The target is RNase P protein component 4: MREAREAVRFLVQEVYKDPQSGLSELQARLARRMAQKFRLKMPYELRILFCKRCKAYSPPIFGKTIRIRKGRIIFTCLRCGKKYRLFYKDVNRSSADRPSSP

The starting binder is this nanobody: QVQLVESGGGLAKPGGSLRLSCVATGTLSNIFYMGWYRQAPGKDRELVAEIFIGGATNYADSVKGRFTISRDDAKNAVYLQMSDLKSEDTAVYYCNILDIIDDDDGPEPTLYWGQGTRVTVSS

In silico complex, binder last:
Amino acid sequence: MREAREAVRFLVQEVYKDPQSGLSELQARLARRMAQKFRLKMPYELRILFCKRCKAYSPPIFGKTIRIRKGRIIFTCLRCGKKYRLFYKDVNRSSADRPSSP
Amino acid sequence: QVQLVESGGGLAKPGGSLRLSCVATGTLSNIFYMGWYRQAPGKDRELVAEIFIGGATNYADSVKGRFTISRDDAKNAVYLQMSDLKSEDTAVYYCNILDIIDDDDGPEPTLYWGQGTRVTVSS
């Protein structure tokens, strides 16, 4: 259990060092298989490496576009166009003007 | 409680350089994203540069080749090195940081914004 969790963390760190390397997709898929096999909570940075619709390896920037809107982040898979929303809490409101998100 | 503090703005001449800094106070968990945005008077805010966990970057077309974003996770900081400044770069520059706390209740993303630092480019 602890060894499997540490292995998943290590593989994800390696993917983010170079998301387009020849091994990064294989490392990401291995990390996902290990998390599923050992019933580990899958960290968000691993989940976002894939598209749930088309199953593509779709890392941020290289496989998905990212747009920040008011209250949400919109990821769009570049392979199939599926949009994913991540709602966020907007904090540290300035006493001066804060730019609004379109 | 996390606050972002921008610094490094000011007056520059065309062709000059400035380095913006944005430092977070407090404790962050997983810094997924850091970005620089700008807003000129009477215009909408626009993305300038962004950097993700793992170091991948993206730039607005208008600043490619002139600006460089970088991050220092040990200091909870993001930087914008601006070179070959032009009058159209005049704006208030804002940083943001997306922190994701991934606990038993699932991911809790929080987007923090700074208060801005003014950059003026004029001859």

Nothing here is measured: both the structures and the effects on binding are computed predictions.

Predicted affinity following p.Phe52Tyr, in the binder's CDR2, turns out higher. Either ring lies against the target's Pro60, Ile61 and Ile66, a nonpolar patch that suits an aromatic side chain. The new hydroxyl has no evident hydrogen bond partner, so the local contacts don't explain the gain. Elsewhere, binder Phe32 picks up target Tyr16, while a few contacts with the target's tail drop away. This variant becomes the reference, the design on which further changes are made and judged.

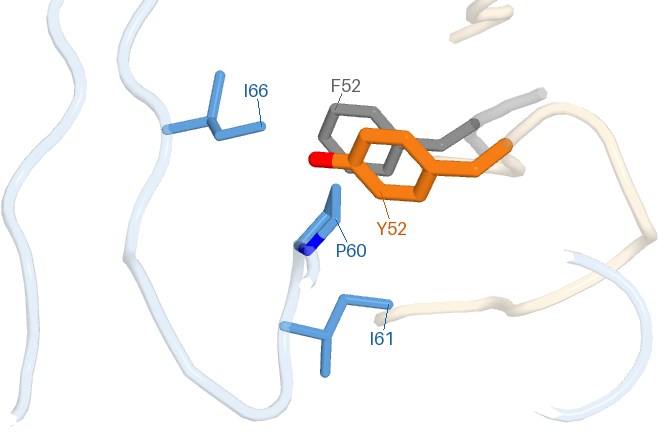
Close-up of p.Phe52Tyr, with the old side chain gray, the new one orange, and target Pro60, Ile61 and Ile66 blue. Dashes in these pictures mark polar contacts in a single prediction; the text counts only contacts that most of the models share.

With p.Phe32Leu + p.Asp104Glu, affinity is expected to decrease. In CDR1, Phe32 spans target Tyr16, Glu45 and Ile48, whereas the smaller leucine rests on target Phe75 instead. In CDR3, Asp104 forms a salt bridge with target Arg5, but glutamate only grazes target Lys41, and binder Asp102 loses its own salt bridge to that lysine. Either change could be responsible, and neither is kept.

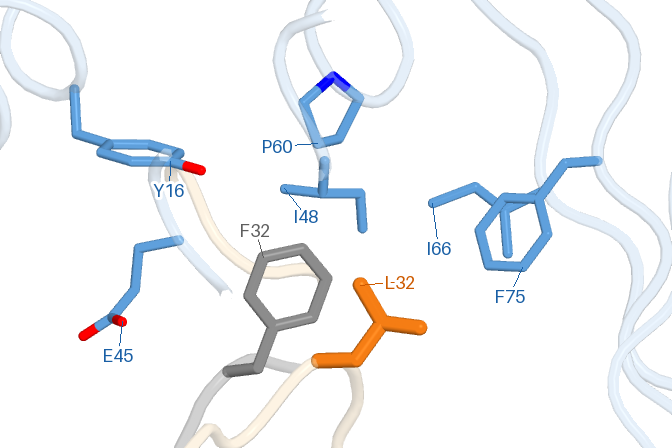
The p.Phe32Leu change among target Tyr16, Glu45, Ile48, Pro60, Ile66 and Phe75.

Next is p.Asn30Gln, in CDR1. Predicted verdict: a large loss. Binder Asn30 hydrogen bonds to target Glu45, and with glutamine the nanobody can no longer be placed reliably on the target. The amide group is the same, so the extra methylene may put it out of position or disturb the loop. Asn30 stays.

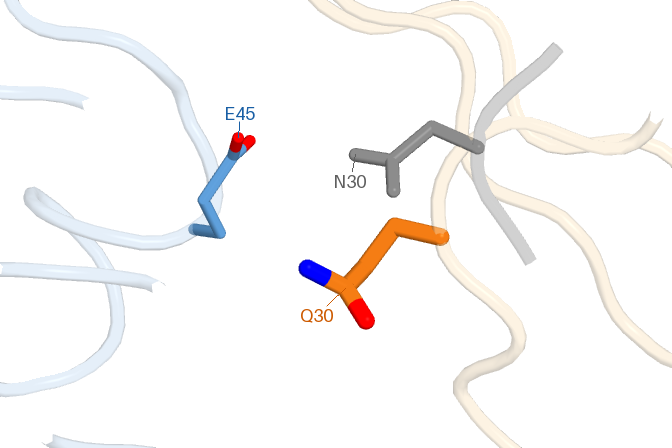
The p.Asn30Gln change beside target Glu45.

In the presence of p.Phe32Tyr + p.Gly54Gln, modelled binding appears greatly diminished. In the reference, Phe32 sits against target Tyr16, Glu45 and Ile48, and Gly54 in CDR2 just brushes target Tyr16 and Lys17. The variant gives no trustworthy complex to inspect. Burying a hydroxyl could be costly, as could adding a side chain where the loop has a glycine. Both changes are dropped.

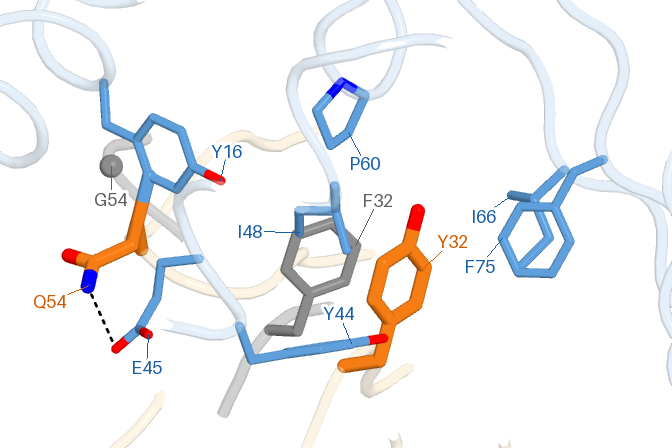
View of p.Phe32Tyr + p.Gly54Gln with target Tyr16, Tyr44, Glu45, Ile48, Pro60, Ile66 and Phe75.

The p.Ile53Val + p.Ile100Pro variant's computed affinity seems far lower than the reference's. Valine preserves the CDR2 contact with target Tyr16, but proline in CDR3 keeps only target Tyr44, where isoleucine also reaches Glu45. The binder shifts, its Asn30 loses target Glu45, and its Asp102 loses both target Lys41 and the Tyr44 backbone. Proline's constrained backbone may be reshaping CDR3, though its effect isn't isolated. The reference stands.

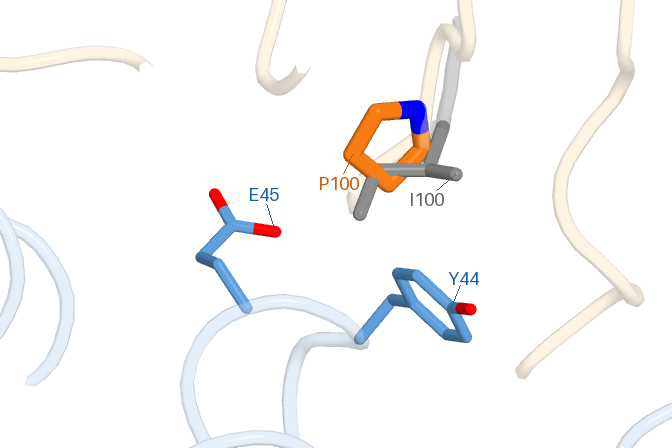
The p.Ile100Pro change next to target Tyr44 and Glu45.

Predicted affinity after p.Asp103Gly + p.Leu111Lys, both in CDR3, comes out much lower. Glycine gives up a salt bridge to target Arg9. Lysine retains the backbone hydrogen bonds to target Lys89 and Val91 and the contact with Tyr88, but trades the target's nonpolar Ile68 for Asp90. Nearness to that opposite charge apparently doesn't cover the losses, which include binder Phe32 leaving target Tyr16 and Glu45. Neither change carries forward.

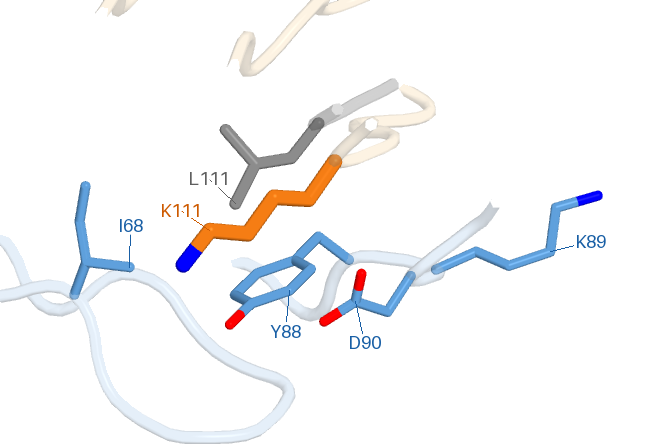
The p.Leu111Lys change with target Ile68, Tyr88, Lys89 and Asp90.

Given p.Phe32Leu + p.Tyr112Gln, affinity is predicted to fall steeply. Two binder rings go at once: Phe32, which meets target Tyr16, Glu45 and Ile48, and Tyr112 at the end of CDR3, which covers target Val91. Reduced nonpolar contact is a reasonable guess at the cause, but the variant's placement is too uncertain to confirm it. Both rings stay.

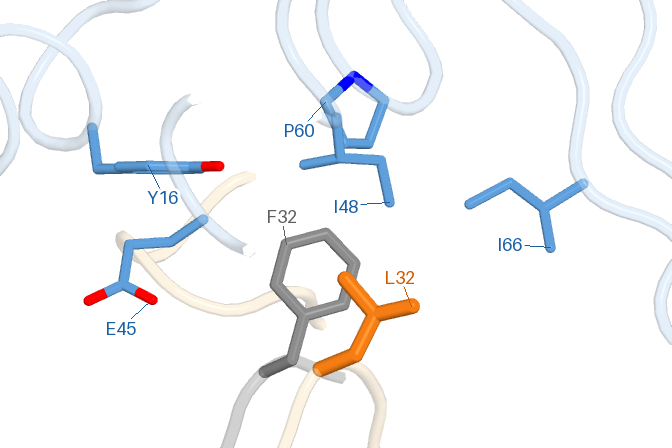
The p.Phe32Leu change with target Tyr16, Glu45, Ile48, Pro60 and Ile66.

Now take p.Ala56Val + p.Pro109Leu. Predicted verdict: a gain. Ala56 in CDR2 hardly reaches target Ile61 and Phe62, while valine settles against both and adds Pro19. In CDR3, leucine keeps proline's contacts with target Tyr44 and Tyr88 and its backbone hydrogen bond to Lys89, and extends to the target's strand residues Ile73 and Leu86. Both changes plausibly fill hydrophobic space, though their shares can't be separated. They join Tyr52 in the new reference.

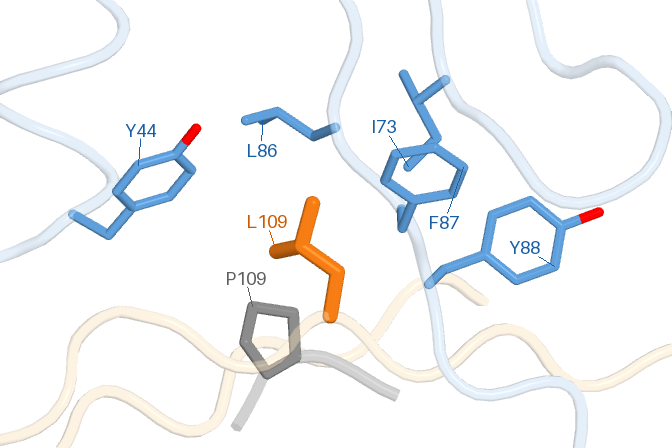
The p.Pro109Leu change among target Tyr44, Ile73, Leu86, Phe87 and Tyr88.

With p.Gly55Asn + p.Asp103Phe present, computed binding appears severely weakened. Gly55 in CDR2 only skims target Tyr16, and in this reference binder Asp103 makes a backbone hydrogen bond to target Lys41. No dependable arrangement emerges for the variant. CDR2 may need glycine's flexibility, or an oily ring may be a poor substitute for an acid near that lysine. The pair is discarded.

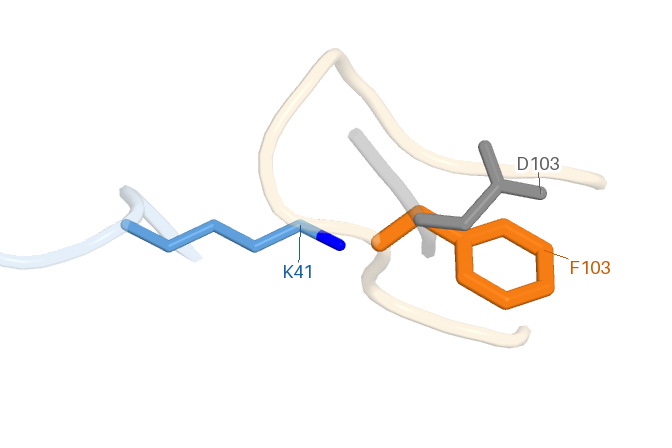
The p.Asp103Phe change near target Lys41, with the variant overlaid on the reference's pose.

Compared with the reference, the p.Ile100Leu variant seems to have much lower predicted affinity. Binder Ile100 leans on target Tyr44, and leucine keeps that contact and even adds Glu45, so the contacts don't account for the drop. One possibility is that isoleucine's branch close to the backbone helps set the shape of CDR3, in a way neither leucine nor proline reproduces. Ile100 is retained.

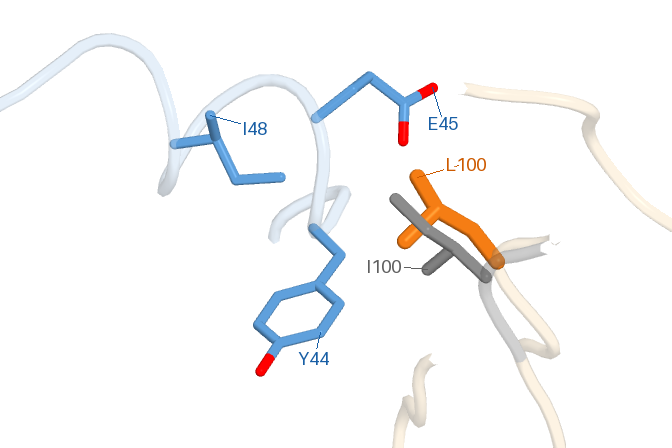
The p.Ile100Leu change beside target Tyr44, Glu45 and Ile48.

Modelled affinity following p.Leu98Phe turns out far lower. Leu98, at the start of CDR3, touches target Ile73, and phenylalanine touches both Ile73 and Ile68. The chemistry looks compatible, and the contacts offer no clear cause. The rigid ring might simply be too bulky against these target strands. Leucine stays, a reminder that touching more residues needn't mean fitting better.

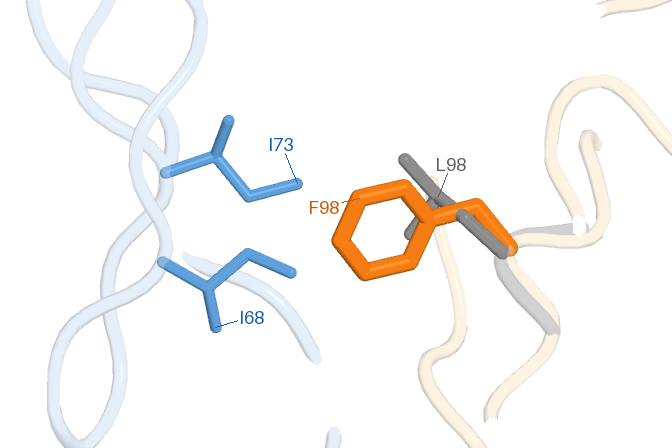
The p.Leu98Phe change with target Ile68 and Ile73.

In the event of p.Tyr52Gly + p.Asp102Glu, affinity is expected to drop sharply. Glycine removes the ring covering target Pro60, Ile61 and Ile66, leaving only a glancing contact with Ile61. Glutamate in CDR3 keeps the hydrogen bond to the target's Tyr44 backbone but brings its negative charge close to target Glu45. An uncovered hydrophobic patch and charge repulsion could both contribute. The reference is unchanged.

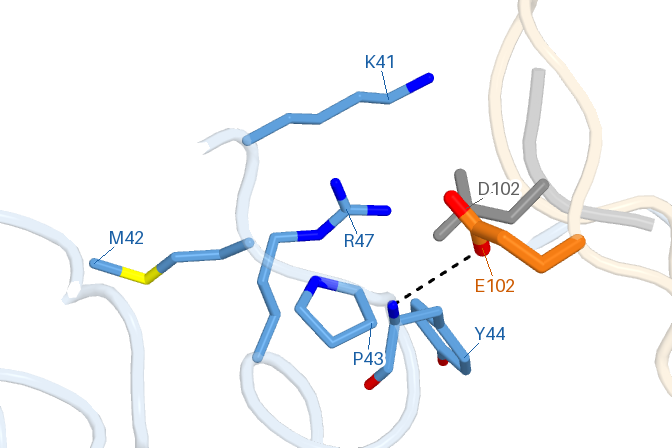
The p.Asp102Glu change alongside target Lys41, Met42, Pro43, Tyr44 and Arg47.

For p.Pro107Val + p.Leu109Gly, the computed verdict is a heavy loss. Both original CDR3 residues rest on target Tyr44, and Leu109 also reaches target Ile73, Leu86 and Tyr88. The variant has no convincing binding mode. Removing a proline while introducing a glycine probably loosens the loop, on top of sacrificing leucine's nonpolar surface. Neither change is adopted.

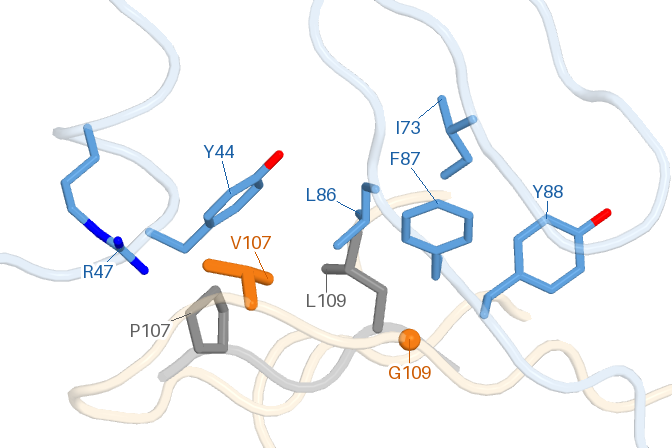
View of p.Pro107Val + p.Leu109Gly with target Tyr44, Arg47, Ile73, Leu86, Phe87 and Tyr88.

In the presence of p.Gly54Pro + p.Tyr112Met, predicted binding appears much reduced. Binder Gly54 lies at the edge of target Tyr16 and Lys17, and binder Tyr112 lies on target Val91. Where their replacements sit can't be established. Both variants that replace Gly54 fare badly, which would fit a turn that needs glycine, but each also removes or alters an aromatic contact. This pair is set aside too.

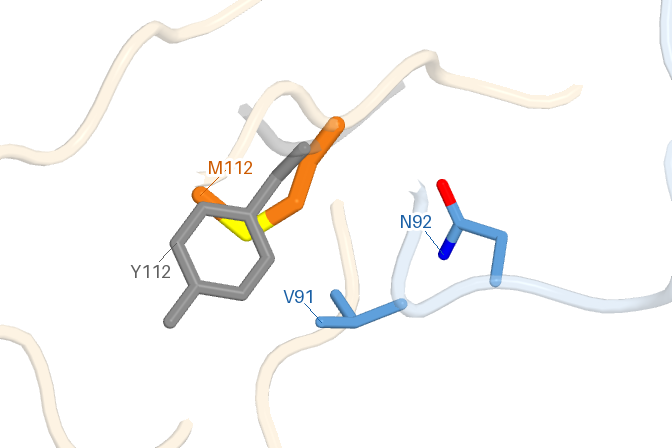
The p.Tyr112Met change near target Val91 and Asn92.

Computed affinity after p.Asp104Glu + p.Leu109Gly ends up far lower. Either acid at binder position 104 makes only marginal contact with target Lys41. Gly109 still pairs with the backbone of target Lys89 and adds Phe87, but all of leucine's side-chain packing is gone. The binder moves, and CDR1 loses its hold on target Tyr16 and Glu45. This suggests backbone pairing can't replace the hydrophobic anchor, although the glutamate may contribute. The reference holds.

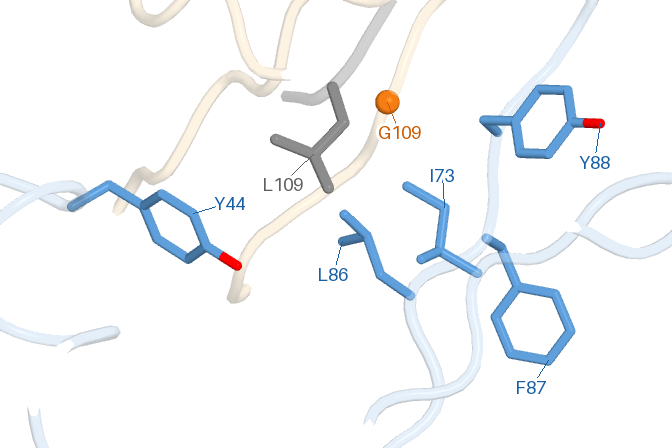
The p.Leu109Gly change among target Tyr44, Ile73, Leu86, Phe87 and Tyr88.

With p.Tyr52Phe + p.Leu109Pro, affinity is predicted to decrease greatly. These reversions remove the hydroxyl from the ring on target Pro60, Ile61 and Ile66, and the leucine that reaches target Ile73 and Leu86. What remains is the starting nanobody plus Val56, and it finds no well-defined position on the target. Val56 therefore seems insufficient by itself, and Tyr52 and Leu109 remain.

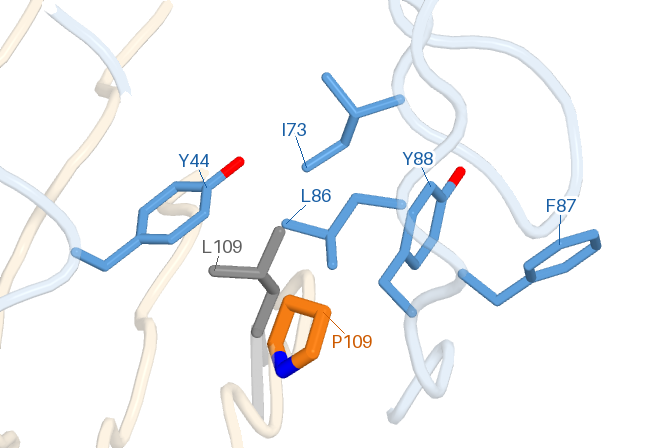
The p.Leu109Pro change with target Tyr44, Ile73, Leu86, Phe87 and Tyr88.

Consider p.Tyr52Asn + p.Val56Ile, both in CDR2: affinity is expected to decline steeply. The reference's Tyr52 and Val56 together cover target Pro19, Pro60, Ile61, Phe62 and Ile66. Small, polar asparagine is a poor match for that surface, and isoleucine may crowd the space valine fills. With no credible structure for the variant, both ideas are conjecture. Neither change is kept.

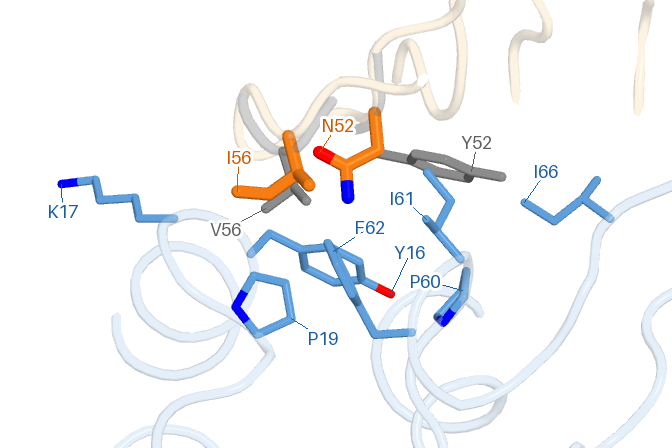
View of p.Tyr52Asn + p.Val56Ile with target Tyr16, Lys17, Pro19, Pro60, Ile61, Phe62 and Ile66.

Then comes p.Tyr33Arg + p.Thr110Ser. Predicted verdict: a gain. In CDR1, Tyr33 rests on target Ile68, whereas arginine hydrogen bonds to the backbone of target Ile66. It also approaches the like-charged target Arg67, but that residue now forms a salt bridge with binder Glu50 and lies against framework Leu47, which may offset the repulsion. In CDR3, serine gives up most of threonine's contact with target Lys89 and Val91, and binder Leu109 loses target Leu86. The new polar contacts are a plausible source of the gain, though neither change is tested alone. Both are carried forward.

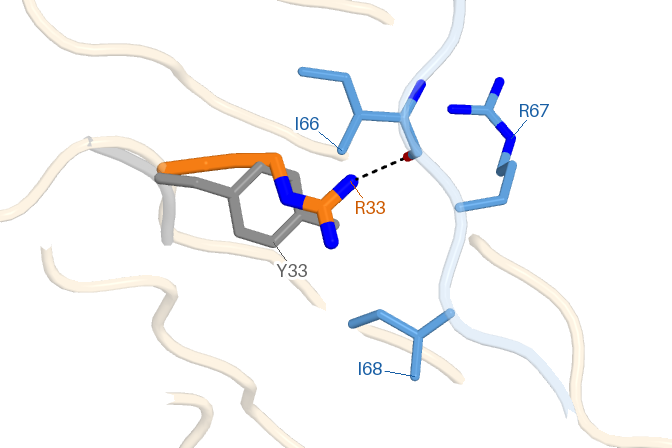
The p.Tyr33Arg change beside target Ile66, Arg67 and Ile68.

The best design overall is thus p.Tyr33Arg + p.Phe52Tyr + p.Ala56Val + p.Pro109Leu + p.Thr110Ser. It is predicted to bind far better than the starting nanobody, and its interface is modelled with confidence.

Its sequence is: QVQLVESGGGLAKPGGSLRLSCVATGTLSNIFRMGWYRQAPGKDRELVAEIYIGGVTNYADSVKGRFTISRDDAKNAVYLQMSDLKSEDTAVYYCNILDIIDDDDGPELSLYWGQGTRVTVSS

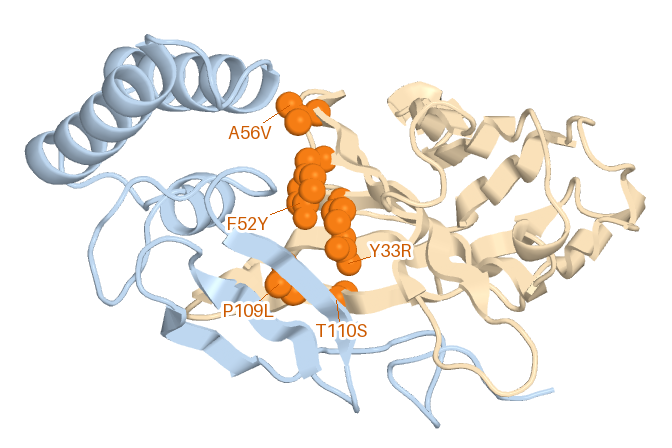
The whole final complex, with the target pale blue, the binder pale orange, and side chains that differ from the start as orange spheres.

Against this target, the predictions favor well-fitted nonpolar side chains from all three binder loops. In CDR1, that means Phe32 against target Tyr16, Glu45, Ile48 and Ile66. In CDR2, it means an aromatic Tyr52 and a compact Val56 over the target's Pro60, Ile61 and Phe62. In CDR3, Leu98, Ile100, Pro107 and Leu109 cover the area around target Tyr44 and Ile73, while Leu111 meets target Ile68 and Tyr88, and the backbones of binder residues 109 and 111 pair with target Lys89.

Around that core, the favored polar residues are Asp102 opposite target Lys41, Glu50 opposite target Arg67, and Arg33, introduced together with Ser110, reaching the backbone of target Ile66.

The clearest things to avoid are glutamine at binder position 30, phenylalanine at 98 and leucine at 100, since each looks conservative yet alone causes a large predicted loss. The paired changes also argue, less directly, against altering Phe32 or Tyr112, shrinking the binder's side chains at 52 or 109, putting a charge at 111, or replacing the CDR2 glycines or the CDR3 aspartates at 102 to 104.